The target was the glutathione peroxidase of Cafeteria roenbergensis.

Target sequence: MAAAAEAAPAPAAEAPAAAGSPSAASAAPLKPGAKTDSPTSVYDFVATELGTGKLVDLAEYRGRVLLIVNTASKCGFTWQYGPLEELYQKYKDRGFTIIGFPCNQFGKQEPGDDRTIKEFISDTFGVTFPMMSKVAVNGAEQDPLFAFLQREQPGMLGGLFGSGFSWNFVKVLVDREGKPAARFSSLQEPMGMSSAVEKLL

Starting minibinder, 73 residues: QFSREELLEMMANELAEFIIKFLMEGDEEKIREMIRKTYPKFAGNREKFARHLRRAARFYEKYKDRIEEFLNQ

Folding the sequences together gives this model.
Amino acid sequence: MAAAAEAAPAPAAEAPAAAGSPSAASAAPLKPGAKTDSPTSVYDFVATELGTGKLVDLAEYRGRVLLIVNTASKCGFTWQYGPLEELYQKYKDRGFTIIGFPCNQFGKQEPGDDRTIKEFISDTFGVTFPMMSKVAVNGAEQDPLFAFLQREQPGMLGGLFGSGFSWNFVKVLVDREGKPAARFSSLQEPMGMSSAVEKLL
Amino acid sequence: QFSREELLEMMANELAEFIIKFLMEGDEEKIREMIRKTYPKFAGNREKFARHLRRAARFYEKYKDRIEEFLNQ
């Protein structure tokens, strides 16, 4: 195992050349949602940043391992923000990012507006990983990113009970090529995911 | 790849998650259906499943008694 300790060989690795960026085709402004009718990775989506309304092209996360989590401020699992931040801090310098999406569809446990949500998360848990504006994850108003995640990672019980997310704090792990690699239920404690994260780093 | 033990853990967590959902929705028939369809997949691992469901109960005090009723089936 000598010398094999190099993370990605290579940093051949400077930031990608501007070539291939969808935004380089650019006369039309970015819009939230899917960039294409046939998405193949999380990089085919645009989200909206919590509190600012700034559009965030998820292709900006290309090359990083991602953990995408639907969240709520008034849930029995809301304590998970702390360990999620701990997991993020542990791996952020090795190419890992968590992206949280508030969602009010489970028990109406995220009723506040973006400002209320942002203040709570920051003040109570000191969250530093990216947070996006509130979305629907299931149903007629389902955000296109979450339709894609559920298609690619339907869950272990998805064949019996459908592929939708069933509660707050479901986690989808995404590899460095933007492909959803694993889905973890609400009860998966974040620090117990270190091995799964390291397998993709 | 996940080991067999990791996969059982993930499945137990997912089952507990669905039970919480149906308890919050008041849909006990769905809980019974879920038990019937999934319990054989945990053969020999009732303790693991019970541990996960009781862990969830720490955060849903209102449902602790119903969770224990489920575990005594």

The site consisted largely of target loops, bearing hydrophobic Met156 and Leu157, the Ser166 and Trp167 pair, and the stretch from Ser185 to Glu189. The target's aromatic Phe77, Trp79, Phe161 and Phe184 also contributed.

All structures and binding changes here were computed, and none was measured. Each mutant was built on and compared with the template, the best binder up to that point.

## Mutant 1

Predicted binding held with leucine in place of both Glu33 and Met34, so the template stayed. On the binder's second helix, Leu34 rested against target Phe161 as methionine had, while Leu33 only grazed that ring. Binder Phe22 also reached it, but the extra hydrophobic contact brought no evident benefit.

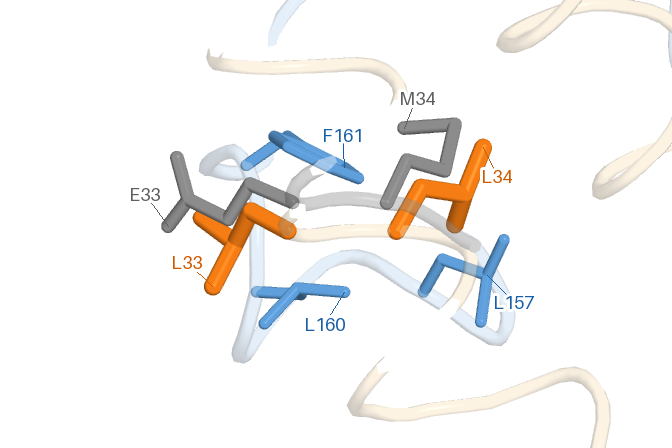
Leucine in place of Glu33 and Met34, with old side chains gray, new ones orange, and target Leu157, Leu160 and Phe161 blue. These views use one predicted model apiece and draw its polar contacts as dashes; the text counts only contacts that most of the models share.

## Mutant 2

For isoleucine in place of Met10 and valine in place of Ala56, the model expected binding to fall. Met10, on the first helix, had lain against target Phe184, and Ala56, on the third, against target Leu187. The mutant could not be placed reliably. Both replacements branch near the backbone, which may have suited these helical sites poorly.

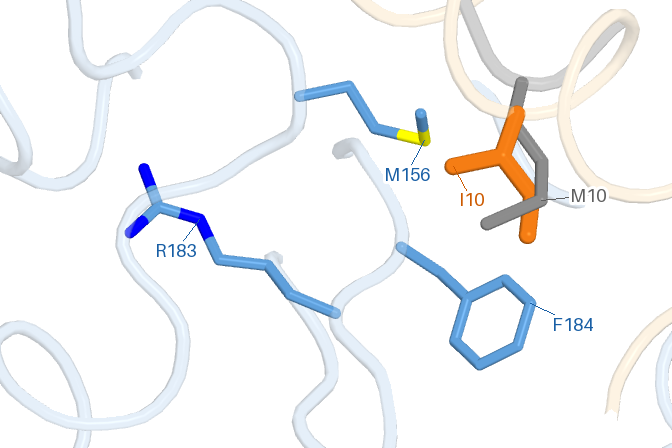
Isoleucine in place of Met10, with target Met156, Arg183 and Phe184.

## Mutant 3

Here tyrosine in place of Asn13 and glutamate in place of Met24 were examined. Predicted binding was greatly enhanced, and this became the template. On the first helix, Tyr13 kept the backbone hydrogen bond to target Ser185 and covered target Gln188 as well as Leu187. Glu24 gave up methionine's contact with target Trp167. The ring's broader packing was a plausible cause, though neither substitution was tested alone.

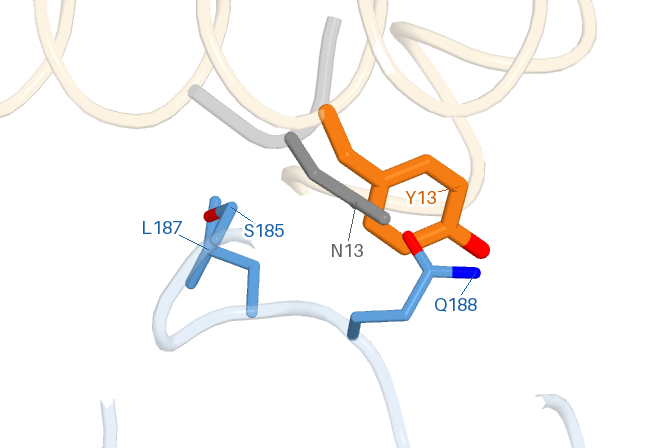
Tyrosine in place of Asn13, with target Ser185, Leu187 and Gln188.

## Mutant 4

With lysine in place of Gln1, methionine in place of Ile20, phenylalanine in place of Glu33 and leucine in place of Ala56, predicted binding was sharply down. Lys1 made a backbone hydrogen bond to target Lys199, Met20 reached target Phe77 and Trp167, and Phe33 met target Phe161. However, Leu56 only skimmed target Leu187, and binder Arg58 lost its salt bridge to target Glu189. Added bulk at position 56 may have displaced the third helix.

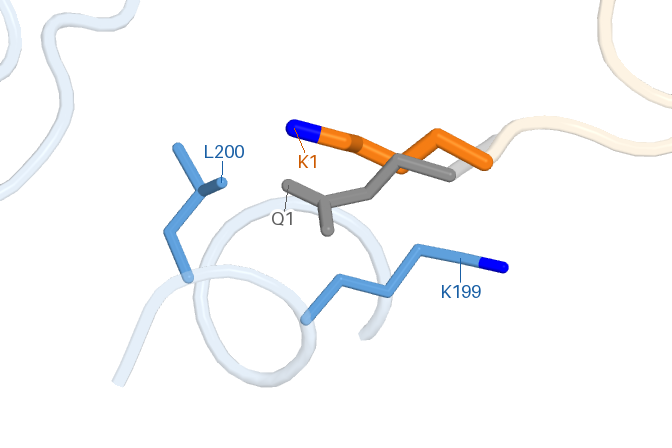
Lysine in place of Gln1, with target Lys199 and Leu200.

## Mutant 5

Consider aspartate in place of Glu9, phenylalanine in place of Tyr13, glycine in place of Ala56 and leucine in place of Phe59, which greatly worsened modelled binding. Phe13 preserved tyrosine's contacts, and Leu59 added target Leu187. Asp9 lost a faint contact with target Gln188, and Gly56 scarcely reached target Leu187. Glycine may have cost both packing and helix stability, though its effect was not isolated.

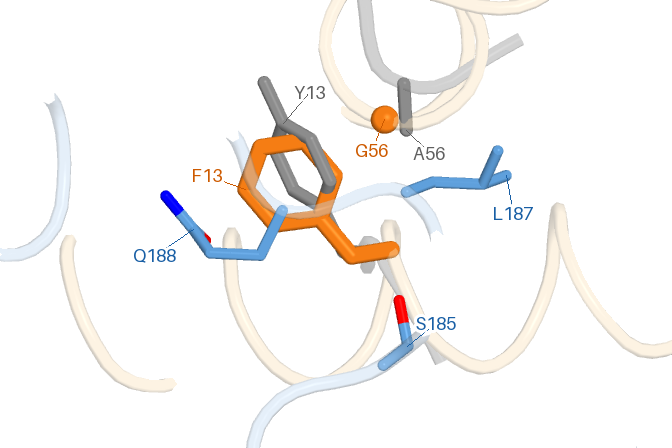
Phenylalanine in place of Tyr13 and glycine in place of Ala56, with target Ser185, Leu187 and Gln188.

## Mutant 6

Predicted binding worsened severely with lysine in place of Met11 and aspartate in place of Gly44. Met11 had covered target Met156 and Leu157, whereas Gly44 sat in a loop without a lasting target contact. No dependable complex emerged, but placing a charge against that hydrophobic pair was the likelier problem.

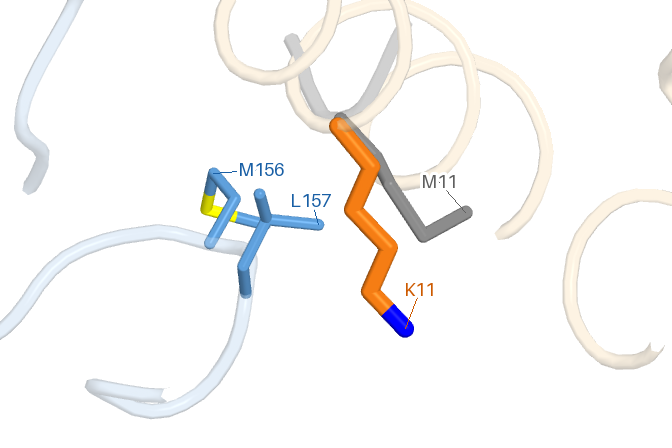
Lysine in place of Met11, with target Met156 and Leu157.

## Mutant 7

For isoleucine in place of Phe18 and phenylalanine in place of Glu68, the model expected binding to rise, and both entered the template. Phe18 had only brushed target Leu157 and Ser166, while Ile18 nestled against target Leu157 and Phe161. Position 68, on the fourth helix, stayed clear of the target. This suggested a better fit at 18, without excluding an indirect effect from 68.

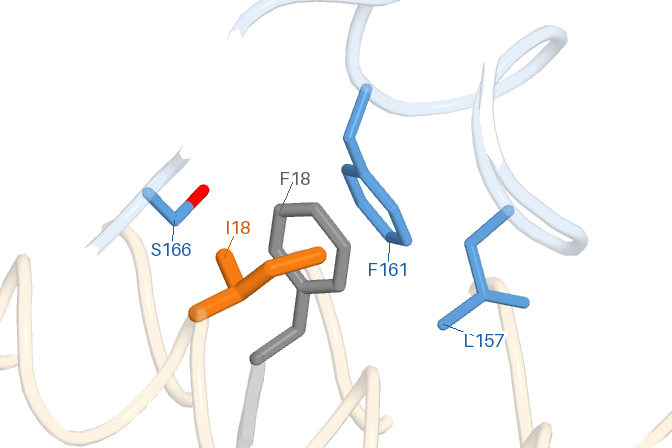
Isoleucine in place of Phe18, with target Leu157, Phe161 and Ser166.

## Mutant 8

Here aspartate in place of Tyr13 and tyrosine in place of Phe59 were examined, and computed binding was diminished. Asp13 still touched target Leu187 but lost target Gln188 and the backbone hydrogen bond to Ser185. Binder loop residue 59 moved from target Glu189 to Phe77 and Trp79. Those aromatic contacts apparently could not offset the losses at 13.

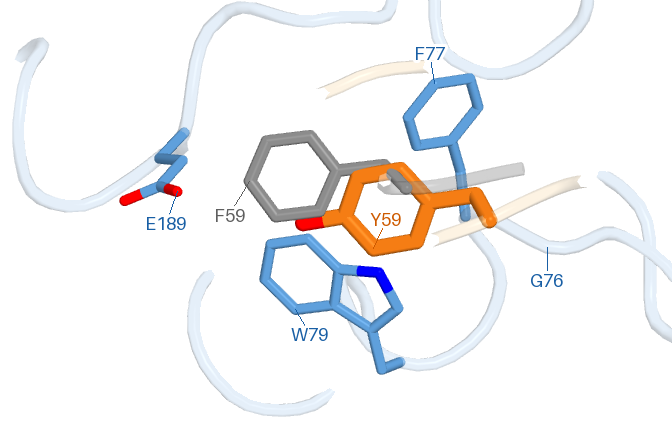
Tyrosine in place of Phe59, with the old binder laid onto the new pose, and target Phe77, Trp79 and Glu189.

## Mutant 9

The prediction for lysine in place of Ile20 and histidine in place of Lys21 put binding far down. On the first helix, Ile20 had sat among target Phe77, Trp167 and Leu187, and Lys21 against target Ser166. The mutant's placement was uncertain, but a charge probably suited that nonpolar cluster badly.

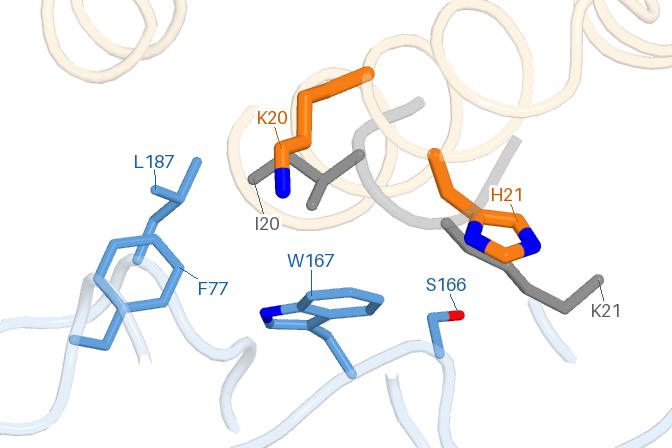
Lysine in place of Ile20 and histidine in place of Lys21, with target Phe77, Ser166, Trp167 and Leu187.

## Mutant 10

Consider serine in place of Glu14 and leucine in place of Phe59, which greatly weakened predicted binding. Glu14 had lain along target Gly155 to Leu157, hydrogen bonding to the backbone of Met156 and Leu157. Serine retained only a contact with target Leu157. Since Leu59 kept target Glu189 and added Leu187, the missing hydrogen bonds were the more plausible cause.

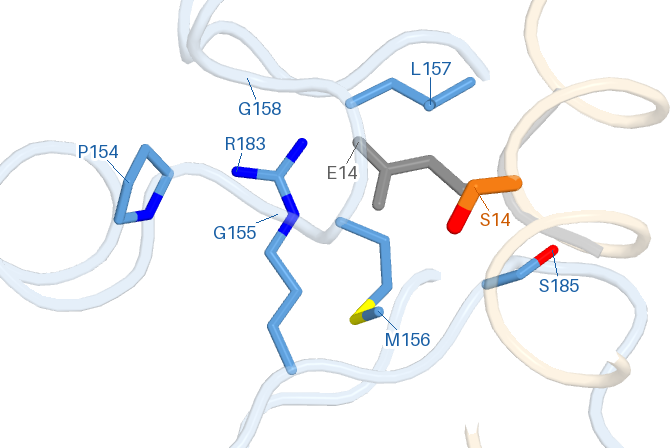
Serine in place of Glu14, with target Gly155, Met156 and Leu157.

## Mutant 11

Modelled binding worsened steeply with tryptophan in place of Glu14 and isoleucine in place of Phe59. The model found no trustworthy arrangement, so the new contacts were unknown. Tryptophan is bulky and lacks a carboxylate, and presumably could not reproduce glutamate's bonds to the target backbone.

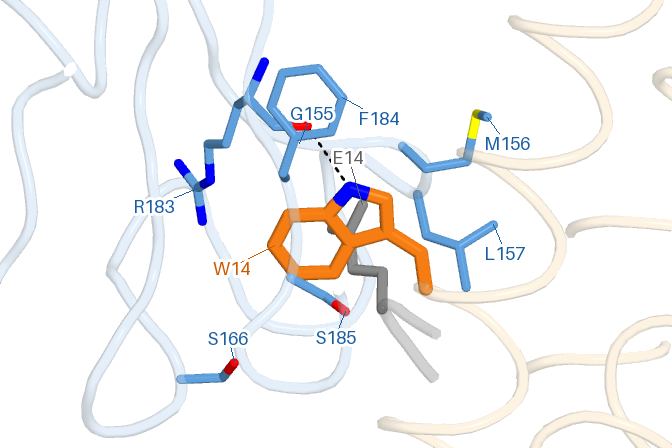
Tryptophan in place of Glu14, with target Gly155, Met156 and Leu157.

## Mutant 12

For leucine in place of Ala16 and lysine in place of Tyr60, the model expected binding to fall a long way. Leu16 still met target Leu187, but Lys60 abandoned tyrosine's packing against target Gly76 and Phe77. Binder Ile18 also lost target Leu157 and Phe161, hinting that the larger residue at 16 had shifted the first helix. Either substitution could have been responsible.

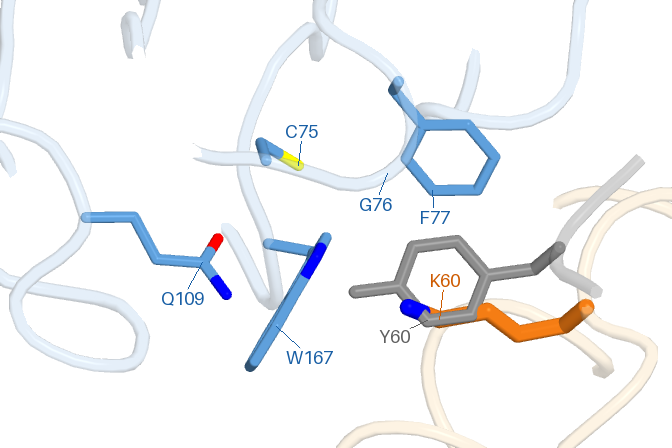
Lysine in place of Tyr60, with target Gly76, Phe77 and Trp167.

## Mutant 13

Here histidine in place of Glu24 and valine in place of Ala56 were examined. Predicted binding was reduced. Glu24 touched target Trp167 in this template, as did histidine, and valine kept alanine's contact with target Leu187. Binder Tyr60 lost target Gly76, but the contacts explained little. Both mutants carrying Val56 had now fared worse.

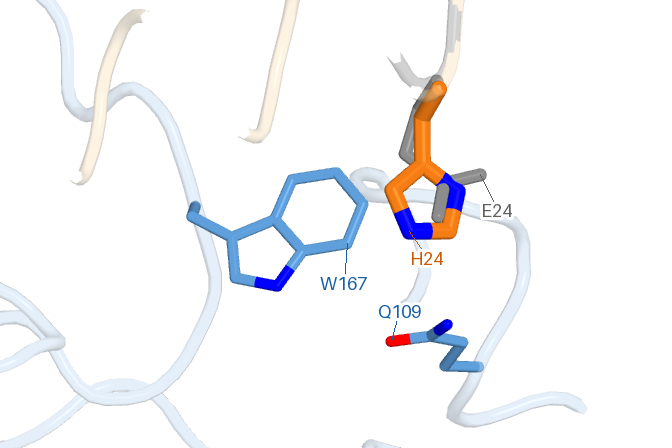
Histidine in place of Glu24, with target Gln109 and Trp167.

## Mutant 14

With aspartate in place of Glu14 and tyrosine in place of Ala56, computed binding was heavily down. No reliable structure resulted. Aspartate kept the charge but may have been too short to reach the backbone of target Met156 and Leu157, while tyrosine may have crowded target Leu187.

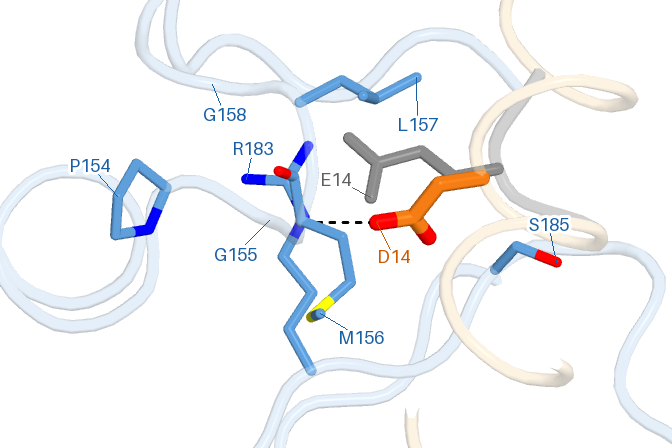
Aspartate in place of Glu14, with target Gly155, Met156 and Leu157.

## Mutant 15

Consider leucine in place of Met10, valine in place of Ile20, isoleucine in place of Glu24 and phenylalanine in place of Met34, which made predicted binding much worse. The original residues had spanned the site, touching target Phe77, Met156, Phe161, Trp167, Phe184 and Leu187. Every replacement was hydrophobic, so shape may have mattered, but the complex was too uncertain to assign a cause.

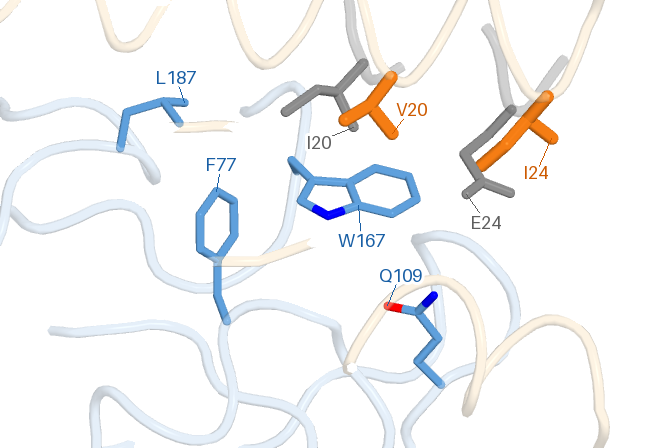
Valine in place of Ile20 and isoleucine in place of Glu24, laid onto the template's pose, with target Phe77, Trp167 and Leu187.

## Mutant 16

Predicted binding improved with tyrosine in place of Phe22, alanine in place of Met34, tyrosine in place of Arg54 and glutamine in place of Tyr60, and all four were kept. Gln60 retained target Phe77 and exchanged Gly76 for Leu187. Ala34 still touched target Phe161, while positions 22 and 54 remained off the interface. Binder Met11 and Thr38 gained contact with target Leu157. Smaller side chains may have let the binder settle closer, but no single substitution could be credited.

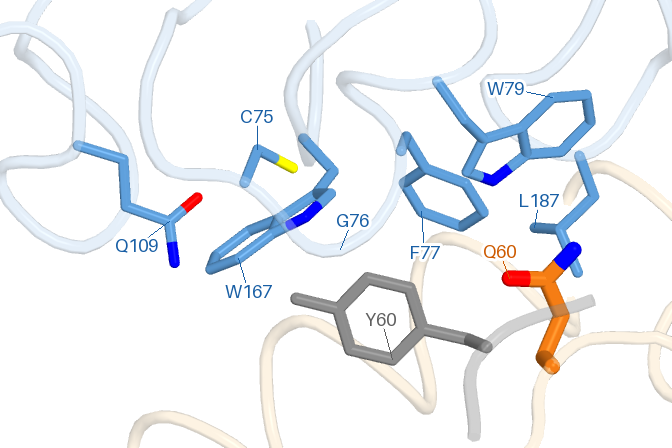
Glutamine in place of Tyr60, with target Gly76, Phe77 and Leu187.

## What the predictions favored

Mutant 16 was the best design overall, with a confidently modelled interface and far better predicted binding than the start.

Final sequence: QFSREELLEMMAYELAEIIIKYLEEGDEEKIREAIRKTYPKFAGNREKFARHLYRAARFQEKYKDRIFEFLNQ

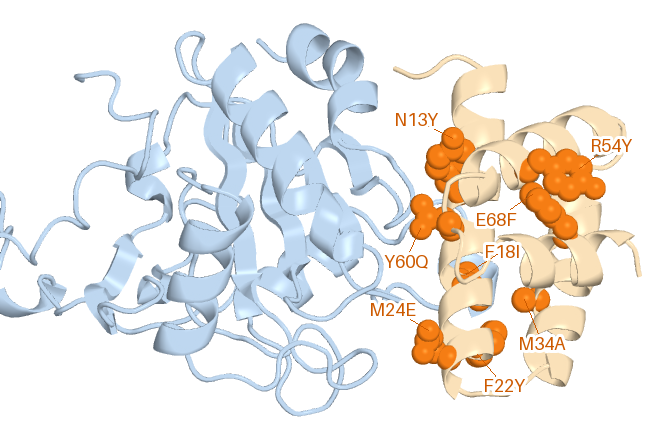
The final complex, with the target pale blue, the binder pale orange, and side chains that differ from the start as orange spheres.

The binder's first helix carried most of the interface. Although substitutions always came in groups, the predictions favored glutamate at 14 to reach the backbone of target Met156 and Leu157, and tyrosine at 13 over target Leu187 and Gln188. Binder Glu17, never varied, hydrogen bonded to target Ser166, Ser185 and Ser186. Around these, the model preferred fitted hydrophobic side chains: methionines at 10 and 11, isoleucine at 18 against target Phe161, and isoleucine at 20 among target Phe77, Trp167 and Leu187.

The favored designs kept alanine at 16 and 56, beside target Leu187. Alanine also sufficed at 34, and either tyrosine or glutamine at 60 reached target Phe77. The predictions argued against lysine at 11, 20 or 60, aspartate at 13, shorter or bulkier residues at 14, and every replacement tried for Ala56.